# Side-chain edits in a nanobody against a type III effector

The target is a type III effector from Pseudomonadota.

Target sequence: MSSSVETLLFALNLMPEVVAFEQVQAVIEEHYDYTPTRFTNGSGDDMVVNEAGTNEGSCKIFAFAKLHKLTDEQTLACFGHFFRDHVLSNPEGDDHANIRTFMRHSLADVHFDGDALKPKAG

Starting nanobody, numbered sequentially along the chain: EVQVVESGGGLVQPGGSLRLSCAASGFTGSFSDYAVGWYRQAPGNQHERVAIITDYGRTYYPDSVKGRFTISRDNAKNTGYLQMNSLKSEDTAVYYCATAFMEGGIIDAIYWGQGTQVTVSS

Folding the sequences together gives this model.
């Protein structure tokens, strides 16, 4: 039986459409120590600045994505129903700023001030 | 042990149709707790996801097959299906079925079959 991280990464590669936001958050909580960390998403006038302790779901997902070198598609899949049901069904909306900005940019345009996630001591 | 066996491949002319089957056995509980995915791989290429059906019946297709391929399931027979219509030479590949066990909406494990060859040629 694979670890829950391995299962999630396998699912993101093979069946991203069935990945739940709650599973991603649970896997991160199980395997990493989270430190609230400032990060920016996107560039120029479109950039979203996230102060430490804000938008923590996005913070964890983007940090996880960078650690595992996820594709942009896999990173979006981690947002689950927030991406698939809320954002995609309402392309002219202004909610979920981090998801919407990420769709216009990429993981390379996400920058952290420090390490938001550290593997838990085993 | 969960086992997945694909069948229904073969040689078909362009414009033709095939129906692939994905028979699952050896699992605990109900097949309705599983999501089903179909993938294909031509020699020298990476796997391409071609259809997903969730445990609750929602389907997803990439643009390359949308409108031509239909994924379905018969939970009473523990079987997933891929109906492939309007086949083209570029659809030639080995087709694989994967099943993902969904425990409480969370992916617990993923099981693959051995594949079935589809050849589209005049």
């Amino acid at each position: 039986m694979s670890s829950s991280v391995e299962t999630l990464l396998f699912a993101l590669n093979l069946m991203p459409e069935v990945v739940a936001f709650e599973q991603v958050q649970a896997v991160i909580e199980e395997h990493y120590d989270y430190t609230p960390t400032r990060f920016t998403n996107g560039s120029g006038d479109d950039m979203v600045v996230n102060e430490a302790g804000t938008n923590e779901g996005s913070c964890k997902i983007f940090a996880f994505a960078k650690l595992h070198k996820l594709t942009d598609e896999q990173t979006l899949a981690c947002f689950g129903h927030f991406f698939r049901d809320h954002v995609l069904s309402n392309p002219e909306g202004d909610d979920h700023a981090n998801i919407r900005t990420f769709m216009r940019h990429s993981l390379a345009d996400v920058h952290f001030d420090g390490d938001a996630l550290k593997p838990k001591a085993g | 042990e969960v086992q997945v066996v694909e069948s229904g491949g073969g040689l078909v002319q362009p414009g033709g149709s095939l129906r692939l089957s994905c028979a699952a056995s050896g699992f605990t509980g109900s097949f309705s707790d599983y999501a089903v995915g179909w993938y294909r791989q031509a020699p020298g290429n990476q796997h391409e996801r071609v259809a997903i059906i969730t445990d609750y019946g929602r389907t997803y297709y990439p643009d390359s097959v949308k409108g031509r391929f239909t994924i379905s399931r018969d939970n009473a027979k523990n079987t997933g299906y891929l109906q492939m219509n309007s086949l083209k030479s570029e659809d030639t590949a080995v087709y694989y079925c994967a099943t993902a066990f969904m425990e409480g909406g969370i992916i617990d494990a993923i099981y693959w079959g051995q594949g079935t060859q589809v050849t589209v040629s005049s």

Every structure and outcome here is a computed prediction, and no binding has been measured.

## Trial 1

Are the binder edits p.Ala35Tyr and p.Ala100Tyr a predicted gain, loss or wash? A large loss.

In the starting binder, Ala35 of CDR1 grazes target Met15 and Val18, while Ala100 of CDR3 rests against that same methionine. With both tyrosines present, no reliable binding arrangement emerges. There is probably too little room for a ring at one or both sites. The starting design remains the parent sequence.

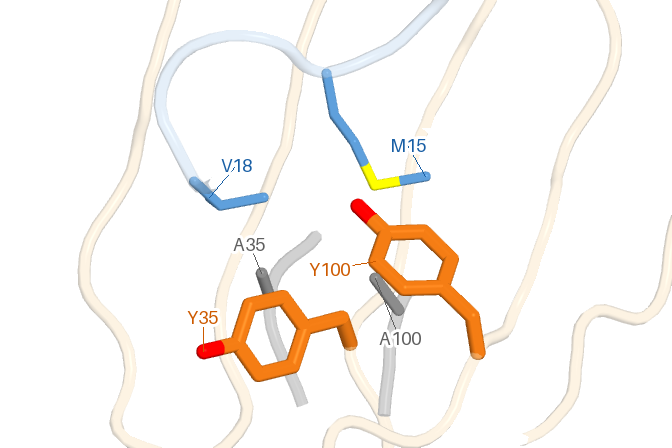
Edits p.Ala100Tyr and p.Ala35Tyr near target Met15 and Val18, with old side chains gray, new ones orange and target residues blue. Here and below, any dashes link polar atoms that lie close in one sampled model; the description keeps to bonds found in a majority of the models.

## Trial 2

Suppose we drop the variant with p.Ile106Phe and p.Asp108Ala. Would we miss a better binder? Yes, it is predicted to bind far better, and it becomes the parent sequence.

In the binder's CDR3, Ile106 lies against target Gln23, whereas Phe106 spreads across Glu22, Gln23 and Ala26. A broad ring plausibly covers this helix better. Binder residue 108 only brushes target Thr7 before and after, though removing its charge may make the loop easier to bury. Either edit could be responsible.

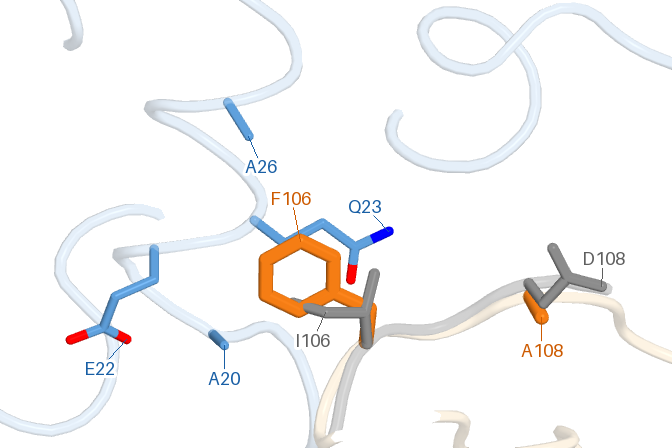
Edits p.Ile106Phe and p.Asp108Ala with target Ala20, Glu22, Gln23 and Ala26.

## Trial 3

Relative to the parent sequence, would p.Tyr34Phe, p.Gly37Val and p.Phe101Leu be expected to raise or lower binding? Raise it, most likely, so all three carry forward.

Binder Gly37 in CDR1 scarcely reaches target Met15, while valine supplies a nonpolar side chain that meets it. Binder positions 34 and 101 make no lasting target contact in either form, so any effect there is presumably indirect.

Elsewhere, binder Ala35, Ile52 and Ile110 gain contact with target Val18, Glu17 and Met15, respectively. In exchange, binder Tyr39 loses its hydrogen bond to the target's Leu14 backbone, and binder Ile107 leaves target Ala11.

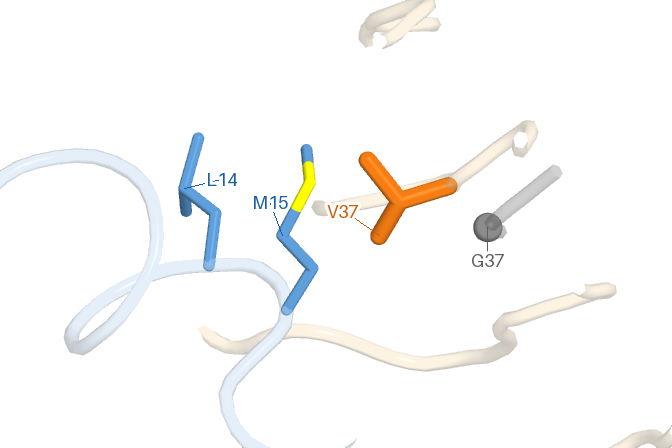
Edit p.Gly37Val beside target Leu14 and Met15.

## Trial 4

Is the variant with p.Ile52His and p.Ile110Met a predicted improvement over the parent sequence? No, it is a large step backward.

Binder Ile52 in CDR2 touches target Met15 and Glu17, but the more polar histidine keeps only Glu17. Binder Met110 retains isoleucine's contacts with target Phe10, Ala11 and Met15. The salt bridge from binder Arg58 to target Asp85 disappears, as does binder Ala35's contact with target Val18. These losses may explain the result, although methionine's flexibility could also cost something.

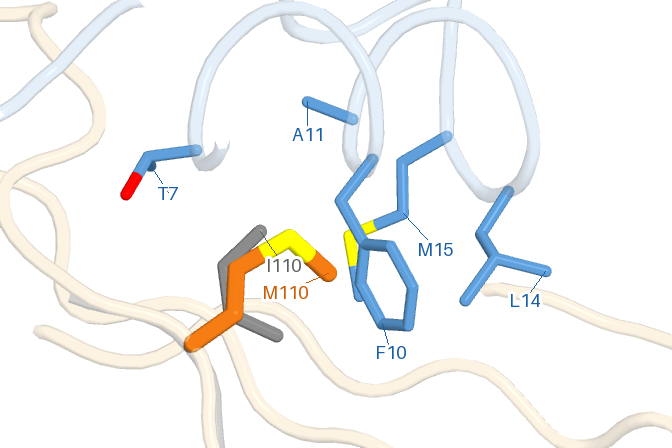
Edit p.Ile110Met among target Phe10, Ala11, Leu14 and Met15.

## Trial 5

A quick check on p.Val37Ile with p.Ile110Tyr: gain, loss or wash? A heavy predicted loss.

Binder residue 37 still meets target Met15. Binder Tyr110, however, lies against target Thr7 and Phe10, giving up Ala11 and Met15, and both Ala35 and Met102 of the binder lose target Val18. The ring may be too bulky for the space isoleucine fills, displacing its neighbors.

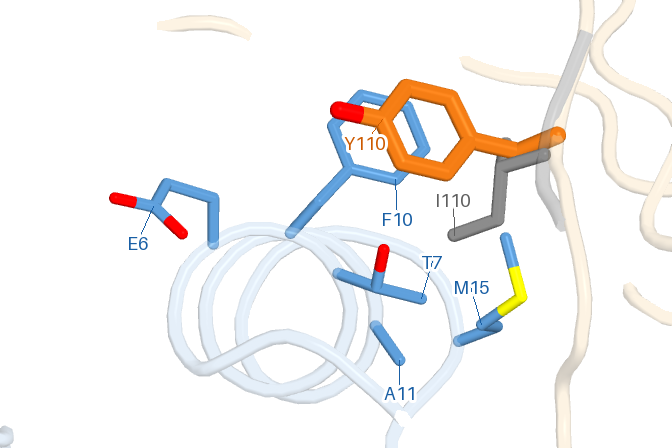
Edit p.Ile110Tyr with target Thr7, Phe10, Ala11 and Met15.

## Trial 6

Would passing over p.Val37Asn, p.Met102Lys and p.Phe106Leu mean missing a better binder? No, predicted binding is about the same, and the parent sequence stays.

Binder Asn37 keeps target Met15, and binder Lys102 keeps target Val18, plausibly through lysine's long hydrocarbon stem. Binder Leu106 holds target Glu22 and Gln23 but lacks the ring's reach to Met1 and Ala26.

Other shifts may balance out. Binder Ala98 gains target Phe10 and binder Ile107 settles against target Gln23, while binder Ala100 and Ile110 lose target Met15 and Ala11, respectively.

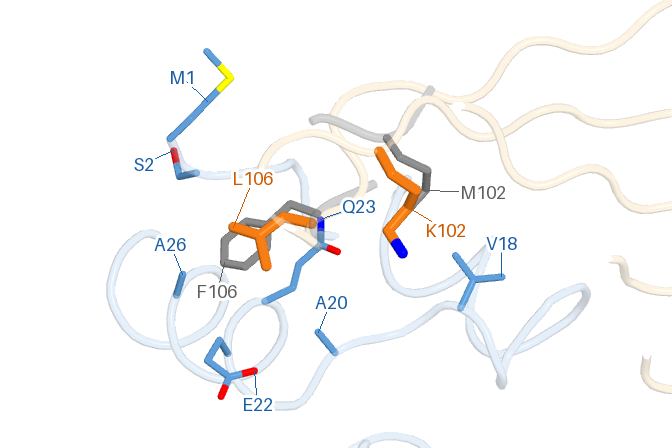
Edits p.Phe106Leu and p.Met102Lys with target Val18, Glu22, Gln23 and Ala26.

## Trial 7

Should we expect p.Thr54Asn and p.Ile110Glu to raise or lower binding? Lower it, most likely, and by a lot.

Where binder Ile110 covers target Phe10, Ala11 and Met15, glutamate retains only Phe10. A carboxylate is costly to pull out of water, and this nonpolar patch probably offers little in return. Binder residue 54 goes from no stable contact to skimming target Val18, and binder Ile107 picks up target Thr7, but these additions do not rescue the variant.

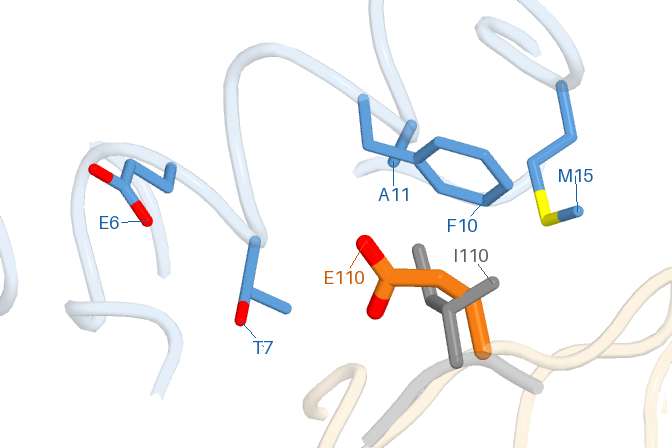
Edit p.Ile110Glu with target Thr7, Phe10, Ala11 and Met15.

## Trial 8

Do p.Thr54Tyr, p.Phe106Leu and p.Ile107Arg improve on the parent sequence? No, they are predicted to be a major setback.

The variant cannot be placed on the target with confidence, so we reason from the old contacts. Binder Ile107 nestles against target Val18 and Val19, and its backbone hydrogen bonds to target Gln23. Long, charged arginine seems ill suited there. Binder Leu106 is tolerated in trial 6, but a bulky tyrosine at the previously noncontacting position 54 could contribute.

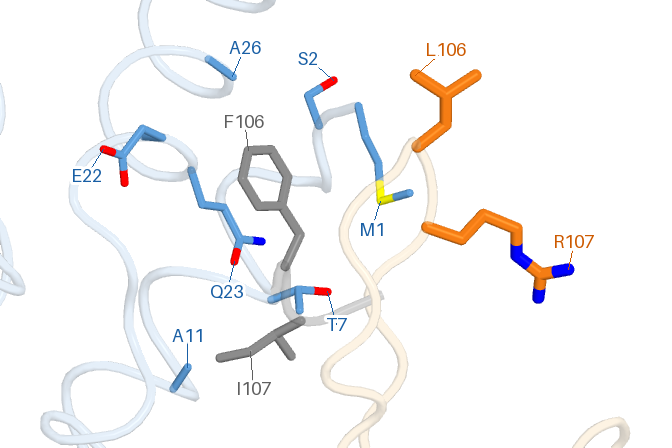
Edits p.Phe106Leu and p.Ile107Arg, laid onto the parent sequence's pose, with target Thr7, Ala11, Glu22 and Gln23.

## Trial 9

What is the prediction for p.Met102Ser with p.Phe106Met: gain, loss or wash? A large loss.

Binder Met102 leans on target Val18, whereas the short, polar serine finds no steady partner. Binder Ala35 loses that valine too. Binder Met106 keeps target Glu22 and Gln23 but not Met1 or Ala26, just as leucine does in the neutral trial 6. That comparison points toward the uncovering of target Val18 as the likelier cause.

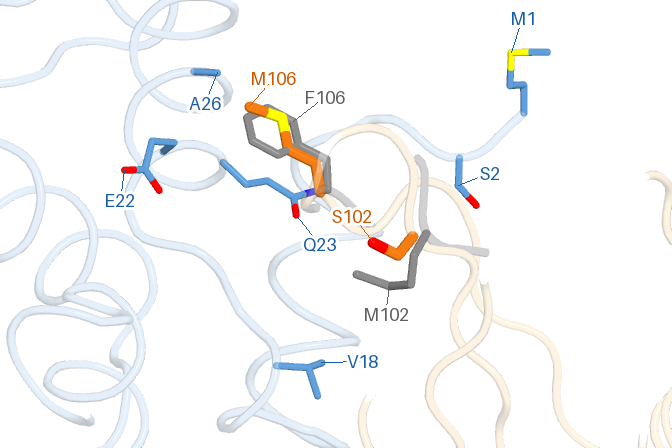
Edits p.Phe106Met and p.Met102Ser with target Val18, Glu22, Gln23 and Ala26.

## Trial 10

If we set aside p.Ile52Thr, p.Gly105Glu and p.Ile107Pro, do we miss a better binder? No, predicted binding declines steeply.

No dependable complex is modelled. Proline at binder position 107 constrains the backbone and removes its amide hydrogen, which could disrupt the hydrogen bond to target Gln23. Glutamate adds bulk and charge where binder Gly105 skirts target Ala20, and binder Thr52 offers target Met15 less nonpolar surface than isoleucine. Any of these could matter.

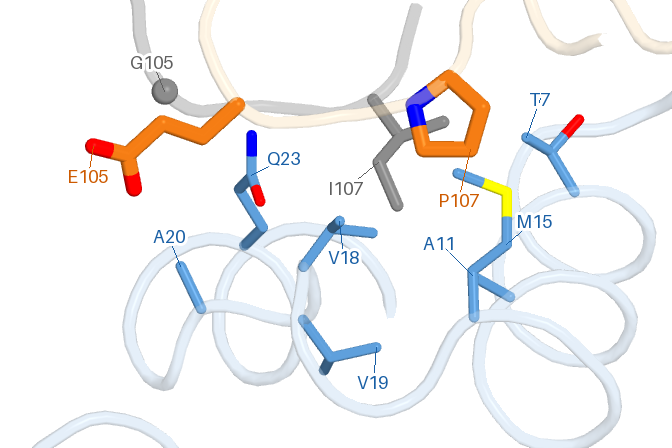
Edits p.Ile107Pro and p.Gly105Glu with target Val18, Val19, Ala20 and Gln23.

## Trial 11

Would p.Val37Ala and p.Ile107Leu be expected to strengthen or weaken binding? Most likely weaken it, and greatly.

Binder Ala37 still touches target Met15. Binder Leu107 keeps the backbone hydrogen bond to target Gln23 but trades Val18 and Val19 for Ala11. Binder Tyr39 regains its bond to the target's Leu14 backbone, while binder Ala35, Arg49 and Ile110 lose target Val18, Leu14 and Ala11, respectively. Leucine branches farther from the backbone than isoleucine, so shape may matter even at equal size.

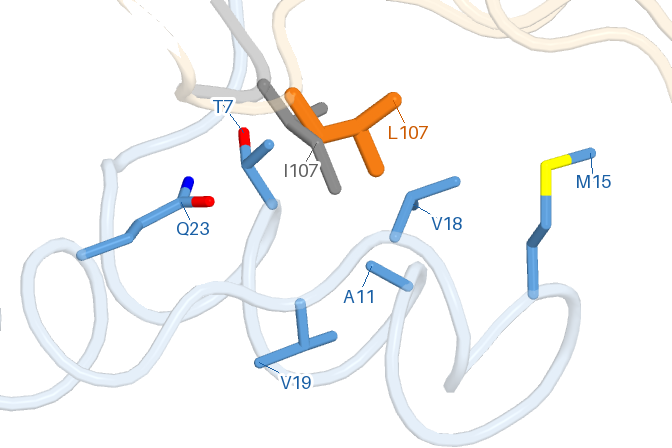
Edit p.Ile107Leu among target Ala11, Val18, Val19 and Gln23.

## Trial 12

Is the variant with p.Tyr60Leu, p.Ala98Val and p.Phe106Met an improvement? No, its predicted binding is on par, and the parent sequence is retained.

Binder Leu60 preserves the contact with target Glu17, and binder Val98 presses against target Met15, which alanine hardly reaches. Binder Met106 keeps only target Gln23.

In CDR2, Thr54 now meets target Val18, and Tyr56 hydrogen bonds to the target's Glu17 backbone. These gains may offset binder Ala35 leaving target Val18, and binder Arg49 losing both target Pro16 and its salt bridge to Glu73.

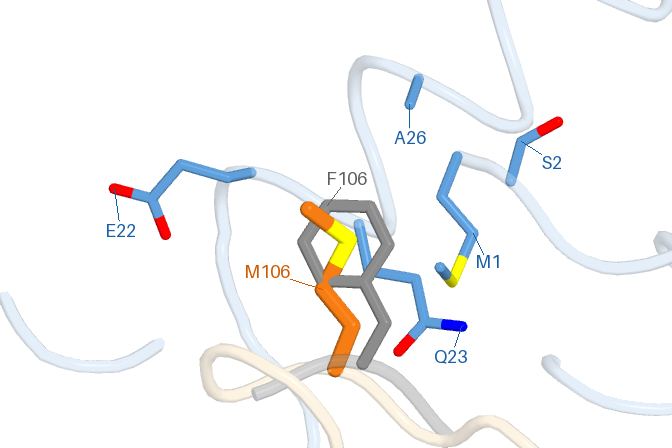
Edit p.Phe106Met with target Met1, Glu22, Gln23 and Ala26.

## Trial 13

Now take p.Phe106Glu with p.Ile107Tyr: gain, loss or wash? A large loss is predicted.

The binder has no trustworthy placement, leaving its new contacts unknown. Glutamate would replace the ring spanning target Glu22, Gln23 and Ala26 with a negative charge that Glu22 could repel. Tyrosine may also crowd the space binder Ile107 occupies beside target Val18 and Val19.

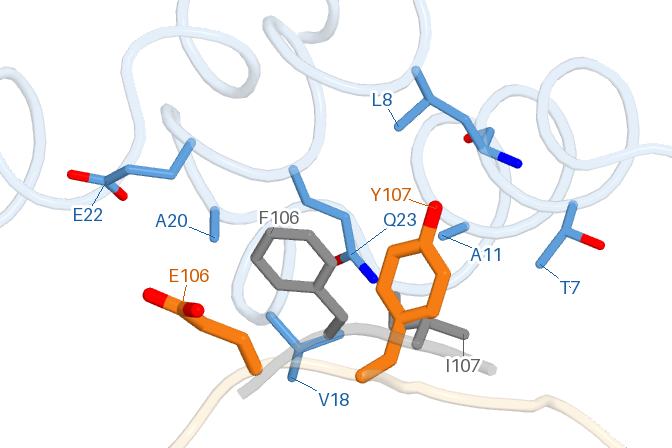
Edits p.Ile107Tyr and p.Phe106Glu with target Ala11, Val18, Glu22 and Gln23.

## Trial 14

Suppose we drop the variant with p.Val37Gly, p.Glu103Arg and p.Ile107Val. Would we miss a better binder? Yes, it is predicted to bind better, and it becomes the parent sequence.

Binder Val107 exchanges target Val18 and Val19 for Ala11 and keeps its backbone bond to Gln23. Leucine does the same in trial 11, so this exchange alone cannot explain the outcome, though valine does preserve isoleucine's branching next to the backbone. Binder Glu103 grazes target Met1, while Arg103 has no steady partner. Its positive charge might still suit the acidic target surface.

Binder Gly37 largely releases target Met15. Binder Tyr39 recovers its hydrogen bond to the backbone of target Leu14, which binder Trp112 now also touches. Meanwhile, binder Ala35, Arg49 and Ile110 lose target Val18, Leu14 and Met15, respectively. No single edit can claim the gain.

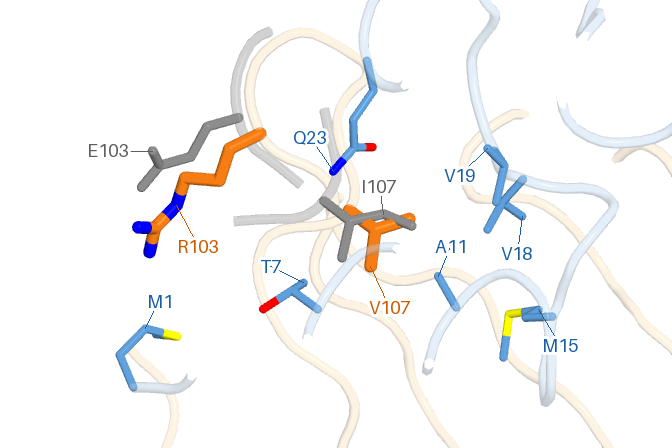
Edits p.Ile107Val and p.Glu103Arg with target Met1, Ala11, Val18, Val19 and Gln23.

## Trial 15

Relative to this parent sequence, would p.Tyr60Thr, p.Val107Leu and p.Ala108Pro raise or lower predicted binding? Lower it sharply, in all likelihood.

No convincing bound structure emerges. Threonine may be too short to replace binder Tyr60 against target Glu17 and Arg84. Leucine alters the shape facing target Ala11, and proline, near target Thr7, could bend CDR3 away from its hydrogen bond to target Gln23.

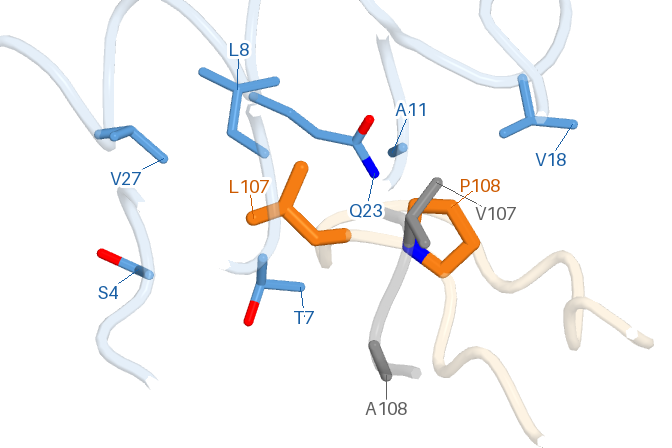
Edits p.Val107Leu and p.Ala108Pro with target Thr7, Leu8, Ala11 and Gln23.

## Trial 16

Are p.Ala35Ser, p.Gly37Trp and p.Phe106Asn an improvement over the parent sequence? No, the prediction is a long step backward.

The variant's position on the target is unresolved. Binder Ala35 and Gly37 both lie at the edge of contact with target Met15, where serine is a modest change but tryptophan probably overfills the gap. Small, polar asparagine also removes the broad surface binder Phe106 lays across target Glu22, Gln23 and Ala26.

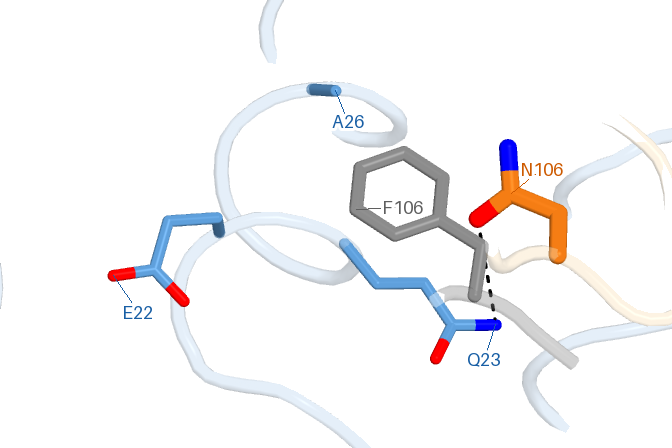
Edit p.Phe106Asn beside target Glu22, Gln23 and Ala26.

## Trial 17

A quick check on p.Val36Ile with p.Met102Trp: gain, loss or wash? A large predicted loss.

In the parent sequence, binder Val36 only skims target Met15, while binder Met102 rests on target Val18. The variant yields no reliable complex for comparison. A rigid indole may not fit where a flexible chain does, although the larger residue at 36 could also disturb the nanobody's own packing.

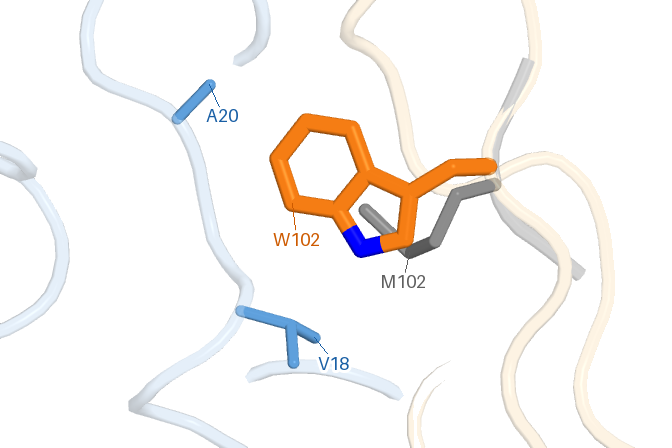
Edit p.Met102Trp near target Val18 and Ala20.

## What the predictions favor

The best design overall comes from trial 14 and is predicted to bind far better than the start, with a confidently modelled interface. It carries p.Tyr34Phe, p.Phe101Leu, p.Glu103Arg, p.Ile106Phe, p.Ile107Val and p.Asp108Ala, with position 37 back at glycine.

Final sequence: EVQVVESGGGLVQPGGSLRLSCAASGFTGSFSDFAVGWYRQAPGNQHERVAIITDYGRTYYPDSVKGRFTISRDNAKNTGYLQMNSLKSEDTAVYYCATALMRGGFVAAIYWGQGTQVTVSS

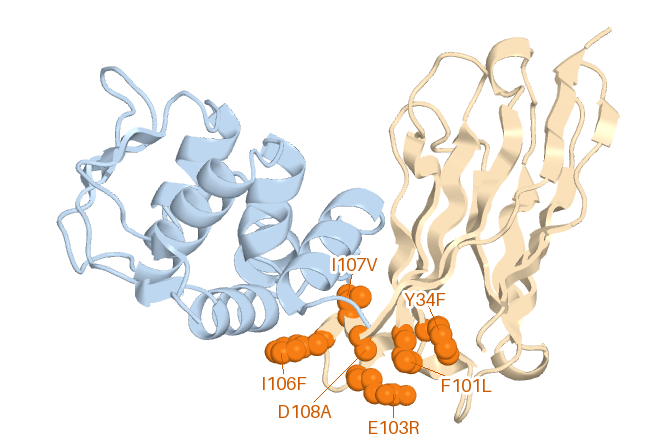
The whole final complex, with the target pale blue, the binder pale orange and side chains that differ from the start as orange spheres.

Because the edits come in groups, preferences at single positions are inferences. The predictions favor close nonpolar cover of the target's Phe10, Ala11, Leu14, Met15 and Val18, supplied by binder Ile52, Ala100, Met102, Val107, Ile110 and Trp112. Around that core, binder Arg49 forms salt bridges with target Glu17 and Glu73, binder Arg58 pairs with target Asp85, and binder Tyr60 lies against target Glu17 and Arg84. Hydrogen bonds link binder Tyr39 to the target's Leu14 backbone, and the binder's backbone at 107 to target Gln23.

In the binder's CDR3, the predictions favor a long, flexible chain at 102, valine or isoleucine at 107, and isoleucine at 110. They prefer phenylalanine at 106, though leucine and methionine are tolerated in some combinations. They disfavor variants with large rings at 35, 37, 100, 102, 107 or 110, serine at 102, glutamate or asparagine at 106, leucine or proline at 107, or a charge at 107 or 110, facing the target's nonpolar surface.